Q: What is the starting design, and how does it sit?

A: It is a nanobody against a Leptospira acyl-CoA thioester hydrolase of the YbgC/YbaW family.

Target: MPSDESEFFYILRVRYSEIDAQAVVFNAHYLTYFDTALNEYMRYLKYDYMGELEKNGLDFVVTRALIEYKSPARFDEELKIYVKAGEIKPASIQWNIQVRKLTDNSLVCTGELTWAFLQLESRKPAKLPEVFKNLSSKSRS

Starting binder: EVQLVESGGGLVQAGGSLRLSCVASGIDVGKYVMAWYRQPPGNERDWVATIYKSSTYYADSVKGRFTVSRDNAKNTLYLQMNSLEPEDTATYYCWDDKSDIWGQGTLVTVSS

Predicted starting complex, target first:
Amino acid sequence: MPSDESEFFYILRVRYSEIDAQAVVFNAHYLTYFDTALNEYMRYLKYDYMGELEKNGLDFVVTRALIEYKSPARFDEELKIYVKAGEIKPASIQWNIQVRKLTDNSLVCTGELTWAFLQLESRKPAKLPEVFKNLSSKSRS
Amino acid sequence: EVQLVESGGGLVQAGGSLRLSCVASGIDVGKYVMAWYRQPPGNERDWVATIYKSSTYYADSVKGRFTVSRDNAKNTLYLQMNSLEPEDTATYYCWDDKSDIWGQGTLVTVSS
């Protein structure tokens, strides 16, 4: 069980539209689940993404995603999506993600997602916001 | 820093009832996902019940007979077990998702 990954999680319910022909969540939807949880994590950290984009031209892109599927999730199940910072670089951050069932905490999948920060107009690398840099010092203890 | 202490286990005849308690320190039981698991003799730990906010969830084998609840003022998680069967014989553990910490367990033995 993940003890240090439980600092933040978001809970969502699997919708019928997310189910494939085998009656389980279609694999691609897990990327949407990661994105949803990370958006909620930005809100929790009080990072104003739209404000930074509009005021400072600061954006990010996903440059890498890795998903390992462990067990299926089904319609109407509730999923806990744990997010924590992994490797942090001057202009990028890797997110380590676990998806578990709310009920019995069984592992559904794991993920790694990398955000690379950049200036919107120039597309040149930009410094990782301080709020994300501080996550590494918290999670390493 | 986080500690979970289960109690209330014992020997009970089939059809009987017990209430288990899990007193927590170092966390607020009202804020996190909390659960009961059980380990029958010689077997793996099995999920029993989960509580999060106002929602409760139960394994099929215990639905209608067991009720999970908590008392935030006492920082205590409860498992009310009714209509006990010999198959419910196990060591019962409470679990805190936030810390991924288990208690020491409390033994429940149901005799026929």

The structures and binding effects here are all computed, not measured. Numbering runs sequentially along each chain, without an antibody scheme.

The binder covers several target strands and an adjoining loop. Its V33 rests against target F9 and L102, Y52 against I11, and W95 against N105. Binder Y37, W47 and T50 hydrogen-bond to the loop backbone at T103 and D104, while Y57 and D97 reach target E78 and K80/Y82, respectively. Each trial is compared with the parent, the best design so far.

Q: Is D97I, in CDR3, likely to make the binder stickier?

A: No, likely far less sticky. Aspartate forms a salt bridge with target K80 and a hydrogen bond with Y82. Isoleucine can form neither, and the variant has no reliable placement.

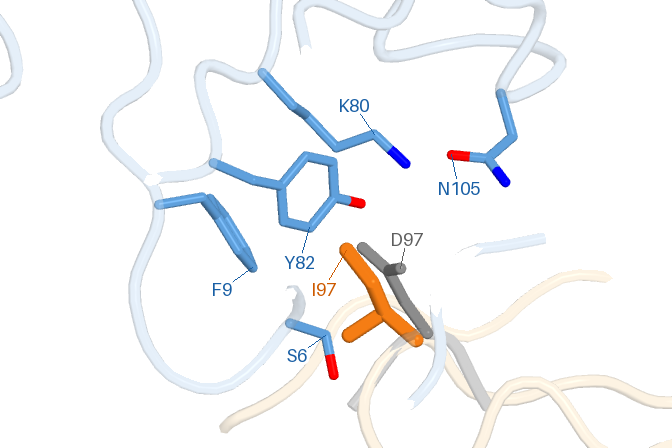
D97I (old side chain gray, new orange) overlaid on the parent's pose near target K80 and Y82 (blue). In every panel, a dashed line is a polar contact in that particular model; the text counts only contacts that most of the models share.

Q: Sort D97R into a bin: stronger, weaker or unchanged.

A: A much weaker binder, as predicted, with no dependable pose. Arginine would bring a long, positive side chain toward the positive target K80.

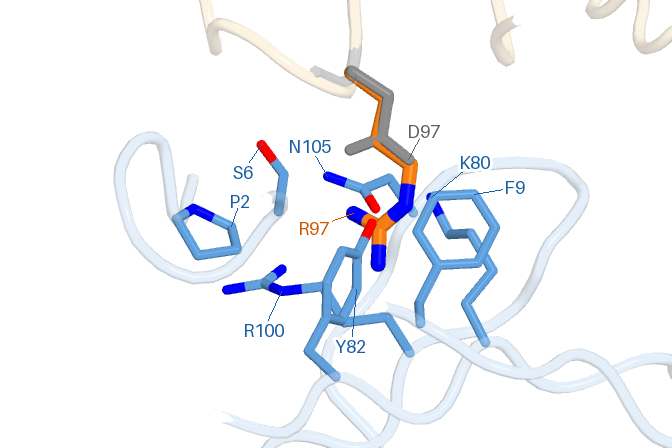
D97R overlaid on the parent's pose near target K80 and Y82.

Q: Would I regret ordering S55K with K98R?

A: No, predicted binding improves, and this becomes the parent. In CDR2, S55 has no stable contact, whereas lysine forms a salt bridge with target E78, despite the like charge of R13 nearby. In CDR3, K98 only grazes target S6 and E7, while arginine settles against S6. Either substitution could be responsible.

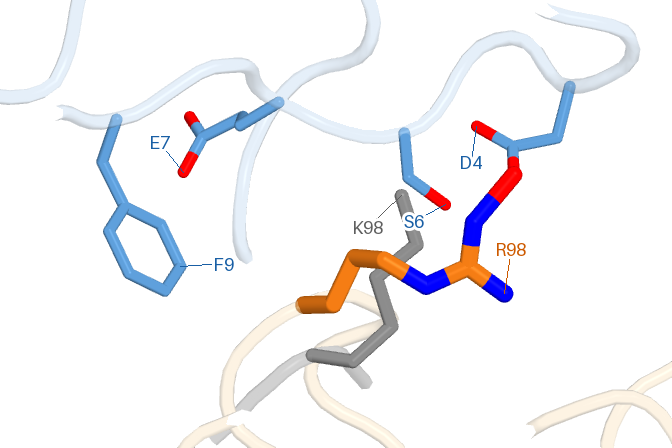
K98R near target S6 and E7.

Q: Does the variant with D97S and S99T lose affinity?

A: Yes, predicted affinity falls sharply, and the pose is uncertain. Serine gives up the salt bridge to target K80, while binder S99 has no regular contact to lose. This trial alone cannot separate the two.

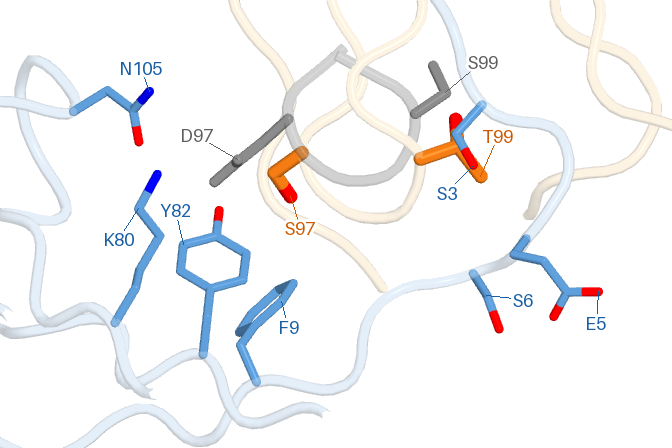
D97S and S99T with target E5, K80 and Y82.

Q: Should D97F make it stickier?

A: No, likely far less sticky, with no trustworthy pose. Target F9 and Y82 might seem inviting to a ring, but phenylalanine is bulky and offers K80 no countercharge.

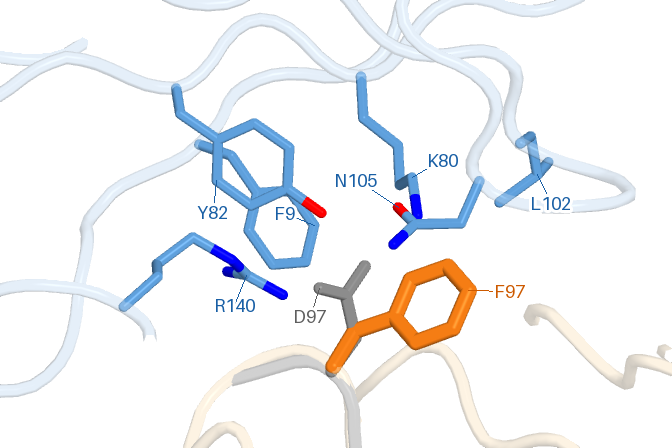
D97F overlaid on the parent's pose near target F9, K80 and Y82.

Q: Which bin does S99G fall into?

A: Weaker, in the prediction. Neither residue holds a target contact, though binder Y52 trades target L102 for F9. Glycine may loosen CDR3, but the contacts give no clear explanation.

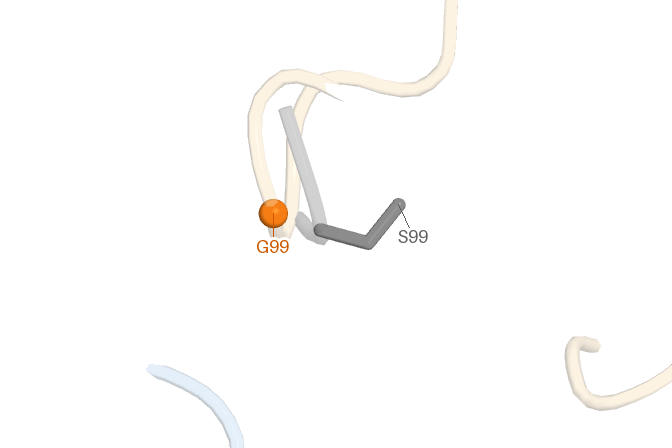
S99G, with the parent overlaid on the new pose and no target residue close enough to draw.

Q: Is V33N, in CDR1, an order I'd regret?

A: Not really; predicted binding is about the same. Asparagine keeps the contact with target L102 and loses F9, which seems affordable. The parent keeps valine.

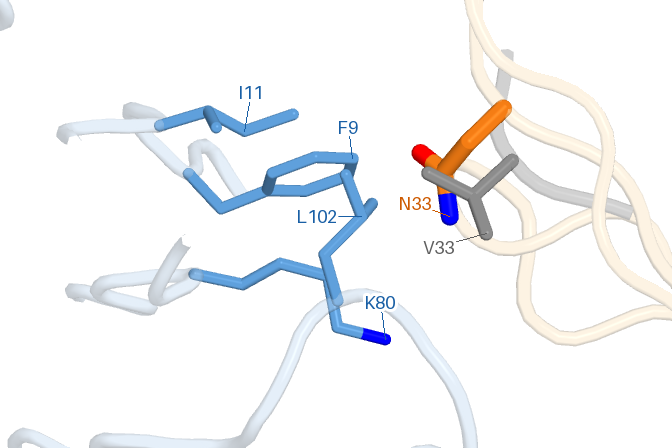
V33N near target F9 and L102.

Q: Does Y57F, in CDR2, cost affinity?

A: No, predicted affinity is roughly preserved. The hydrogen bond to target E78 goes, but the ring still lies against L102 and T103, so the hydroxyl appears dispensable. The parent keeps tyrosine.

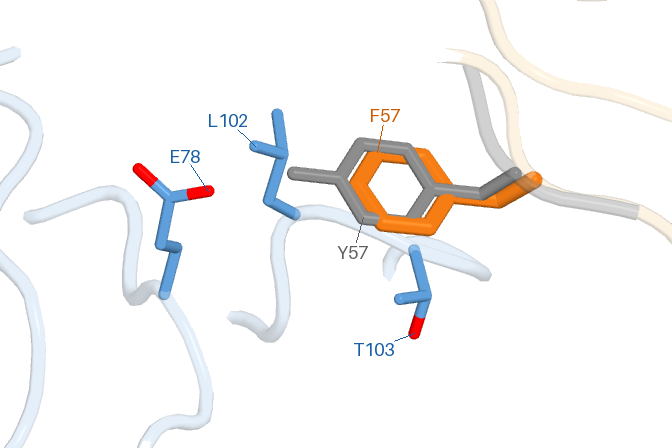
Y57F beside target E78, L102 and T103.

Q: Is D97N likely to be stickier?

A: No, likely less sticky, though the drop is smaller than with the earlier replacements here. Asparagine has aspartate's shape and hydrogen-bonds to target K80 and Y82, but loses the salt bridge and the packing against F9 and Y82. Shape seems to preserve the pose, with charge adding to it.

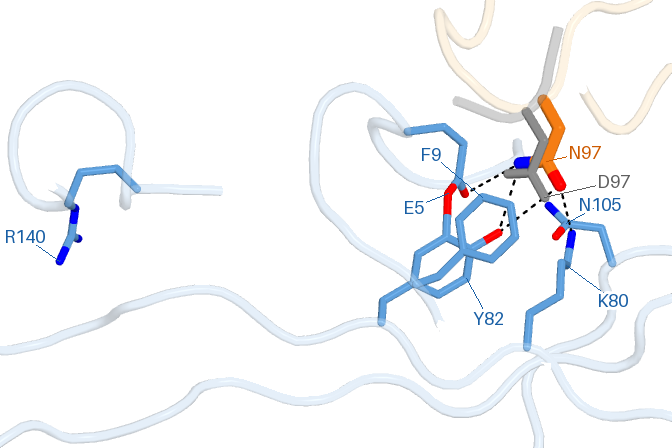
D97N near target F9, K80 and Y82.

Q: How would you sort V33G with Y57D?

A: As a far weaker binder by prediction, without a credible pose. Glycine removes the side chain touching target F9 and L102. Aspartate replaces the ring against L102 and T103 and would put an acid near E78. Either or both could do the damage.

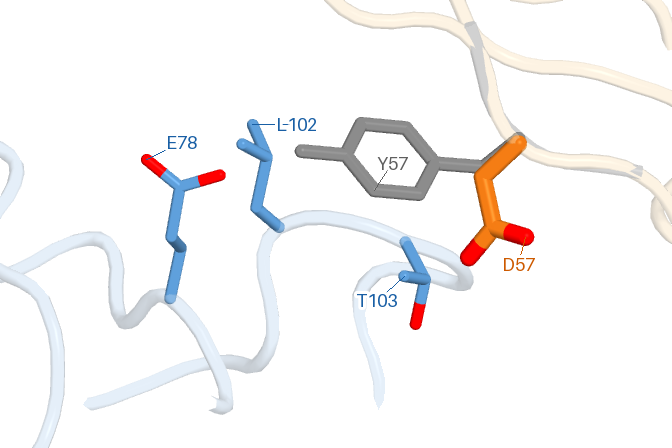
Y57D overlaid on the parent's pose near target E78, L102 and T103.

Q: Would I regret S99T alone?

A: Not really; expected binding hardly moves, and the parent stays. Threonine merely brushes target S3 and E5, where serine has no lasting contact. This points to D97S as the problem in the earlier pair.

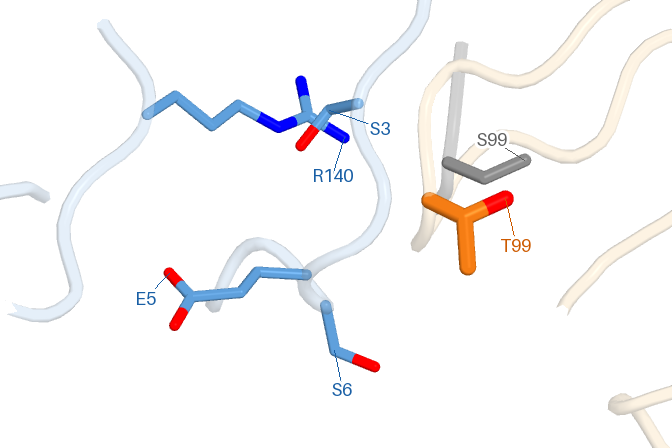
S99T near target S3 and E5.

Q: Does D97E lose affinity?

A: Yes, a great deal of predicted affinity, and the placement becomes unreliable. Glutamate keeps the charge but adds a carbon, so reaching target K80 and Y82 together probably depends on aspartate's length.

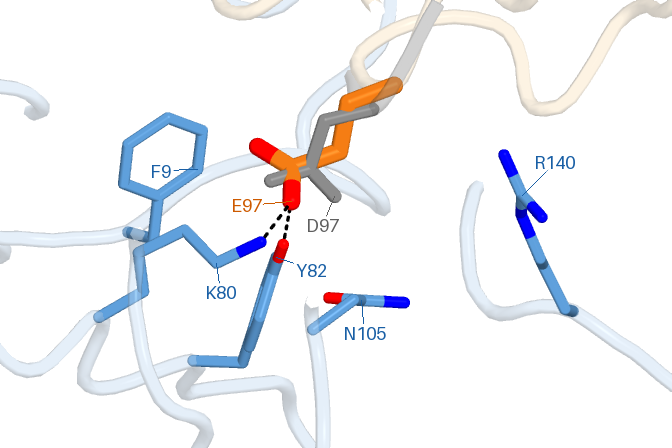
D97E near target K80 and Y82.

Q: Might Y52V, in CDR2, make it stickier?

A: No, likely far less sticky, with no settled pose. Tyrosine spans target I11 and L102. Valine is hydrophobic but probably too short to cover both.

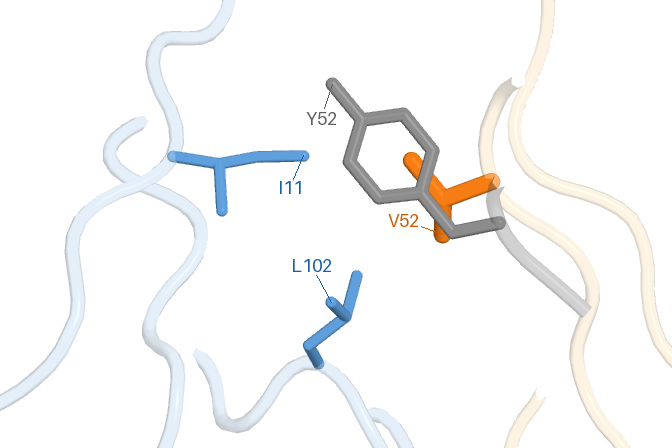
Y52V near target I11 and L102.

Q: Which bin takes R98P?

A: Stronger, as modelled, and it becomes the parent. Arginine leans on target S6, whereas proline lies against F9 and gains a backbone-to-backbone hydrogen bond with E7. Its rigid ring may hold CDR3 in a shape that suits these contacts.

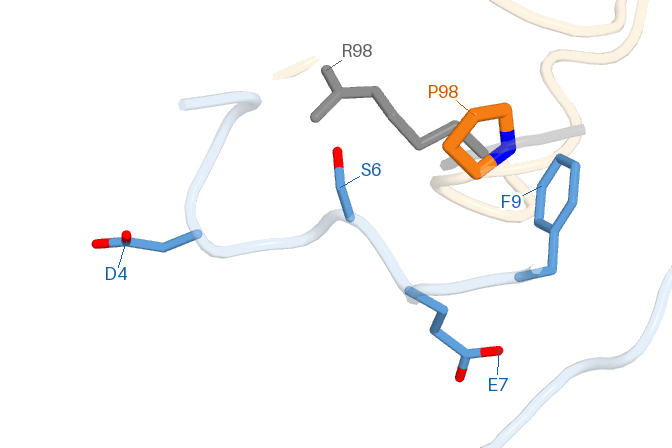
R98P near target S6, E7 and F9.

Q: Would ordering V33W be a regret?

A: Probably; predicted binding gets worse. Tryptophan leaves target F9, reaches K80, D104 and N105, and hydrogen-bonds to the L102 backbone. Binder Y52 picks up F9, but D97 loses it, and the hydrogen bonds from binder W47 to T103 and binder P98 to E7 disappear. The large ring seems to displace its neighbours.

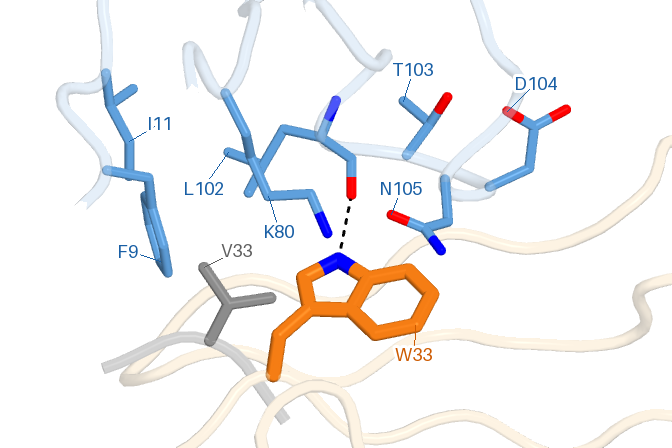
V33W among target F9, K80, L102, D104 and N105.

Q: Is affinity lost with D97K and P98I?

A: Yes, the predicted loss is large, and no convincing pose emerges. Lysine would face target K80 with a like charge, and isoleucine replaces the proline touching E7 and F9. The charge reversal is suspect, given D97R, but neither substitution is isolated.

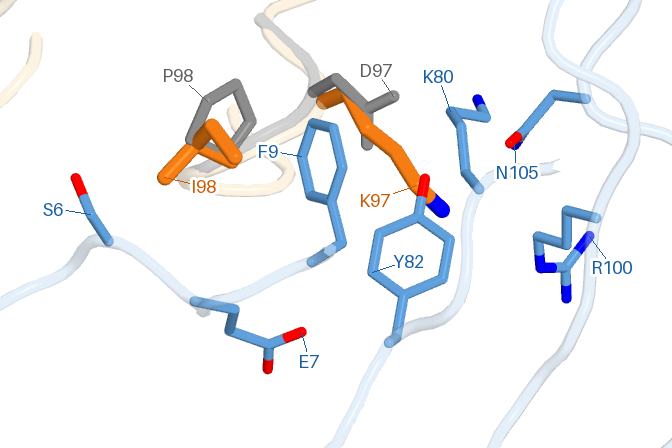
D97K and P98I overlaid on the parent's pose near target E7, F9 and K80.

Q: Is Y52N likely to add stickiness?

A: No, it is likely far less sticky, and its position is unresolved. Small, polar asparagine is a poor match for target I11 and L102. With the valine result, this suggests the patch needs a broad side chain.

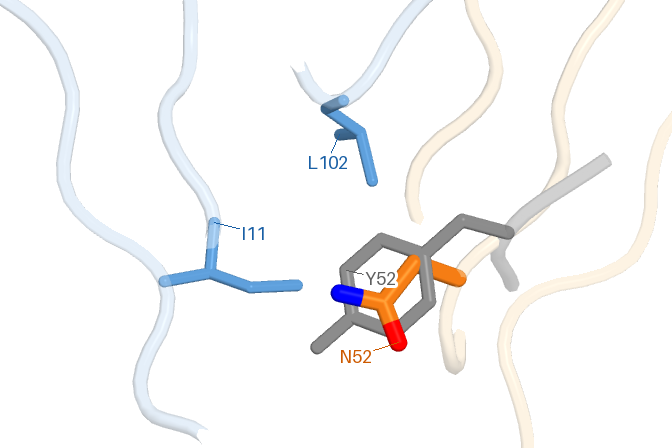
Y52N near target I11 and L102.

Q: Where does Y32D, in CDR1, belong?

A: Among the stronger binders, by prediction, so it is carried forward. Neither tyrosine nor aspartate keeps a target contact, and binder Y37 loses its hydrogen bond to the target D104 backbone. These contacts don't explain the gain.

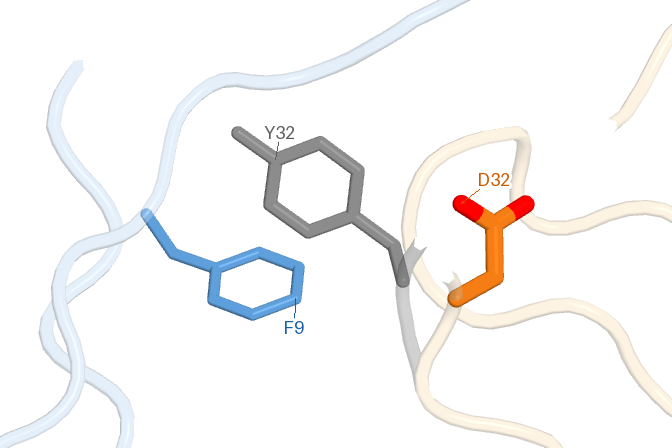
Y32D with target F9.

Q: Which design is best overall?

A: The one carrying Y32D, S55K and K98P, the last reached through arginine. It is predicted to bind far better than the start, with moderate confidence in the interface. In this model, binder D97 and D100 also form salt bridges with target R140, and D100 hydrogen-bonds to S141.

Final binder: EVQLVESGGGLVQAGGSLRLSCVASGIDVGKDVMAWYRQPPGNERDWVATIYKSKTYYADSVKGRFTVSRDNAKNTLYLQMNSLEPEDTATYYCWDDPSDIWGQGTLVTVSS

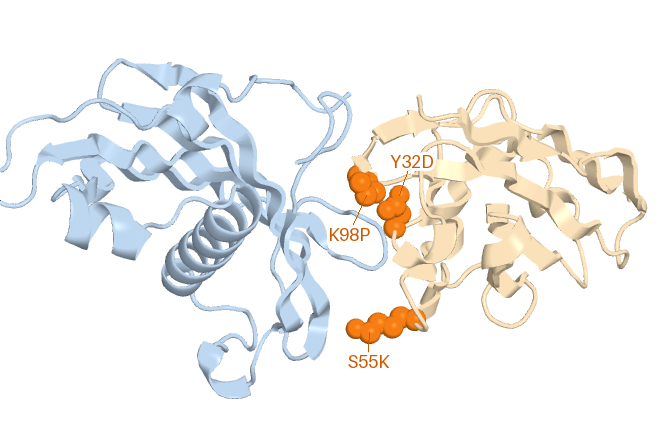
The final complex, with the target pale blue, the binder pale orange and side chains that differ from the start as orange spheres.

Q: What does this target want from a binder?

A: Above all, the predictions favor aspartate at binder position 97, a short acid facing target K80 and Y82, and tyrosine at 52, covering I11 and L102. They also favor proline at 98 against target E7 and F9, a modest side chain at 33, and probably a ring at 57, with or without its hydroxyl. Aspartate at 32 helps for unclear reasons, and lysine at 55 suits target E78, though its own contribution is unknown. Binder W47 and T50 hold the target T103 backbone, but no trial varies them.

The predictions argue against changing charge or length at 97, small residues at 52, tryptophan at 33, glycine at 99, and shrinking 33 and 57 together.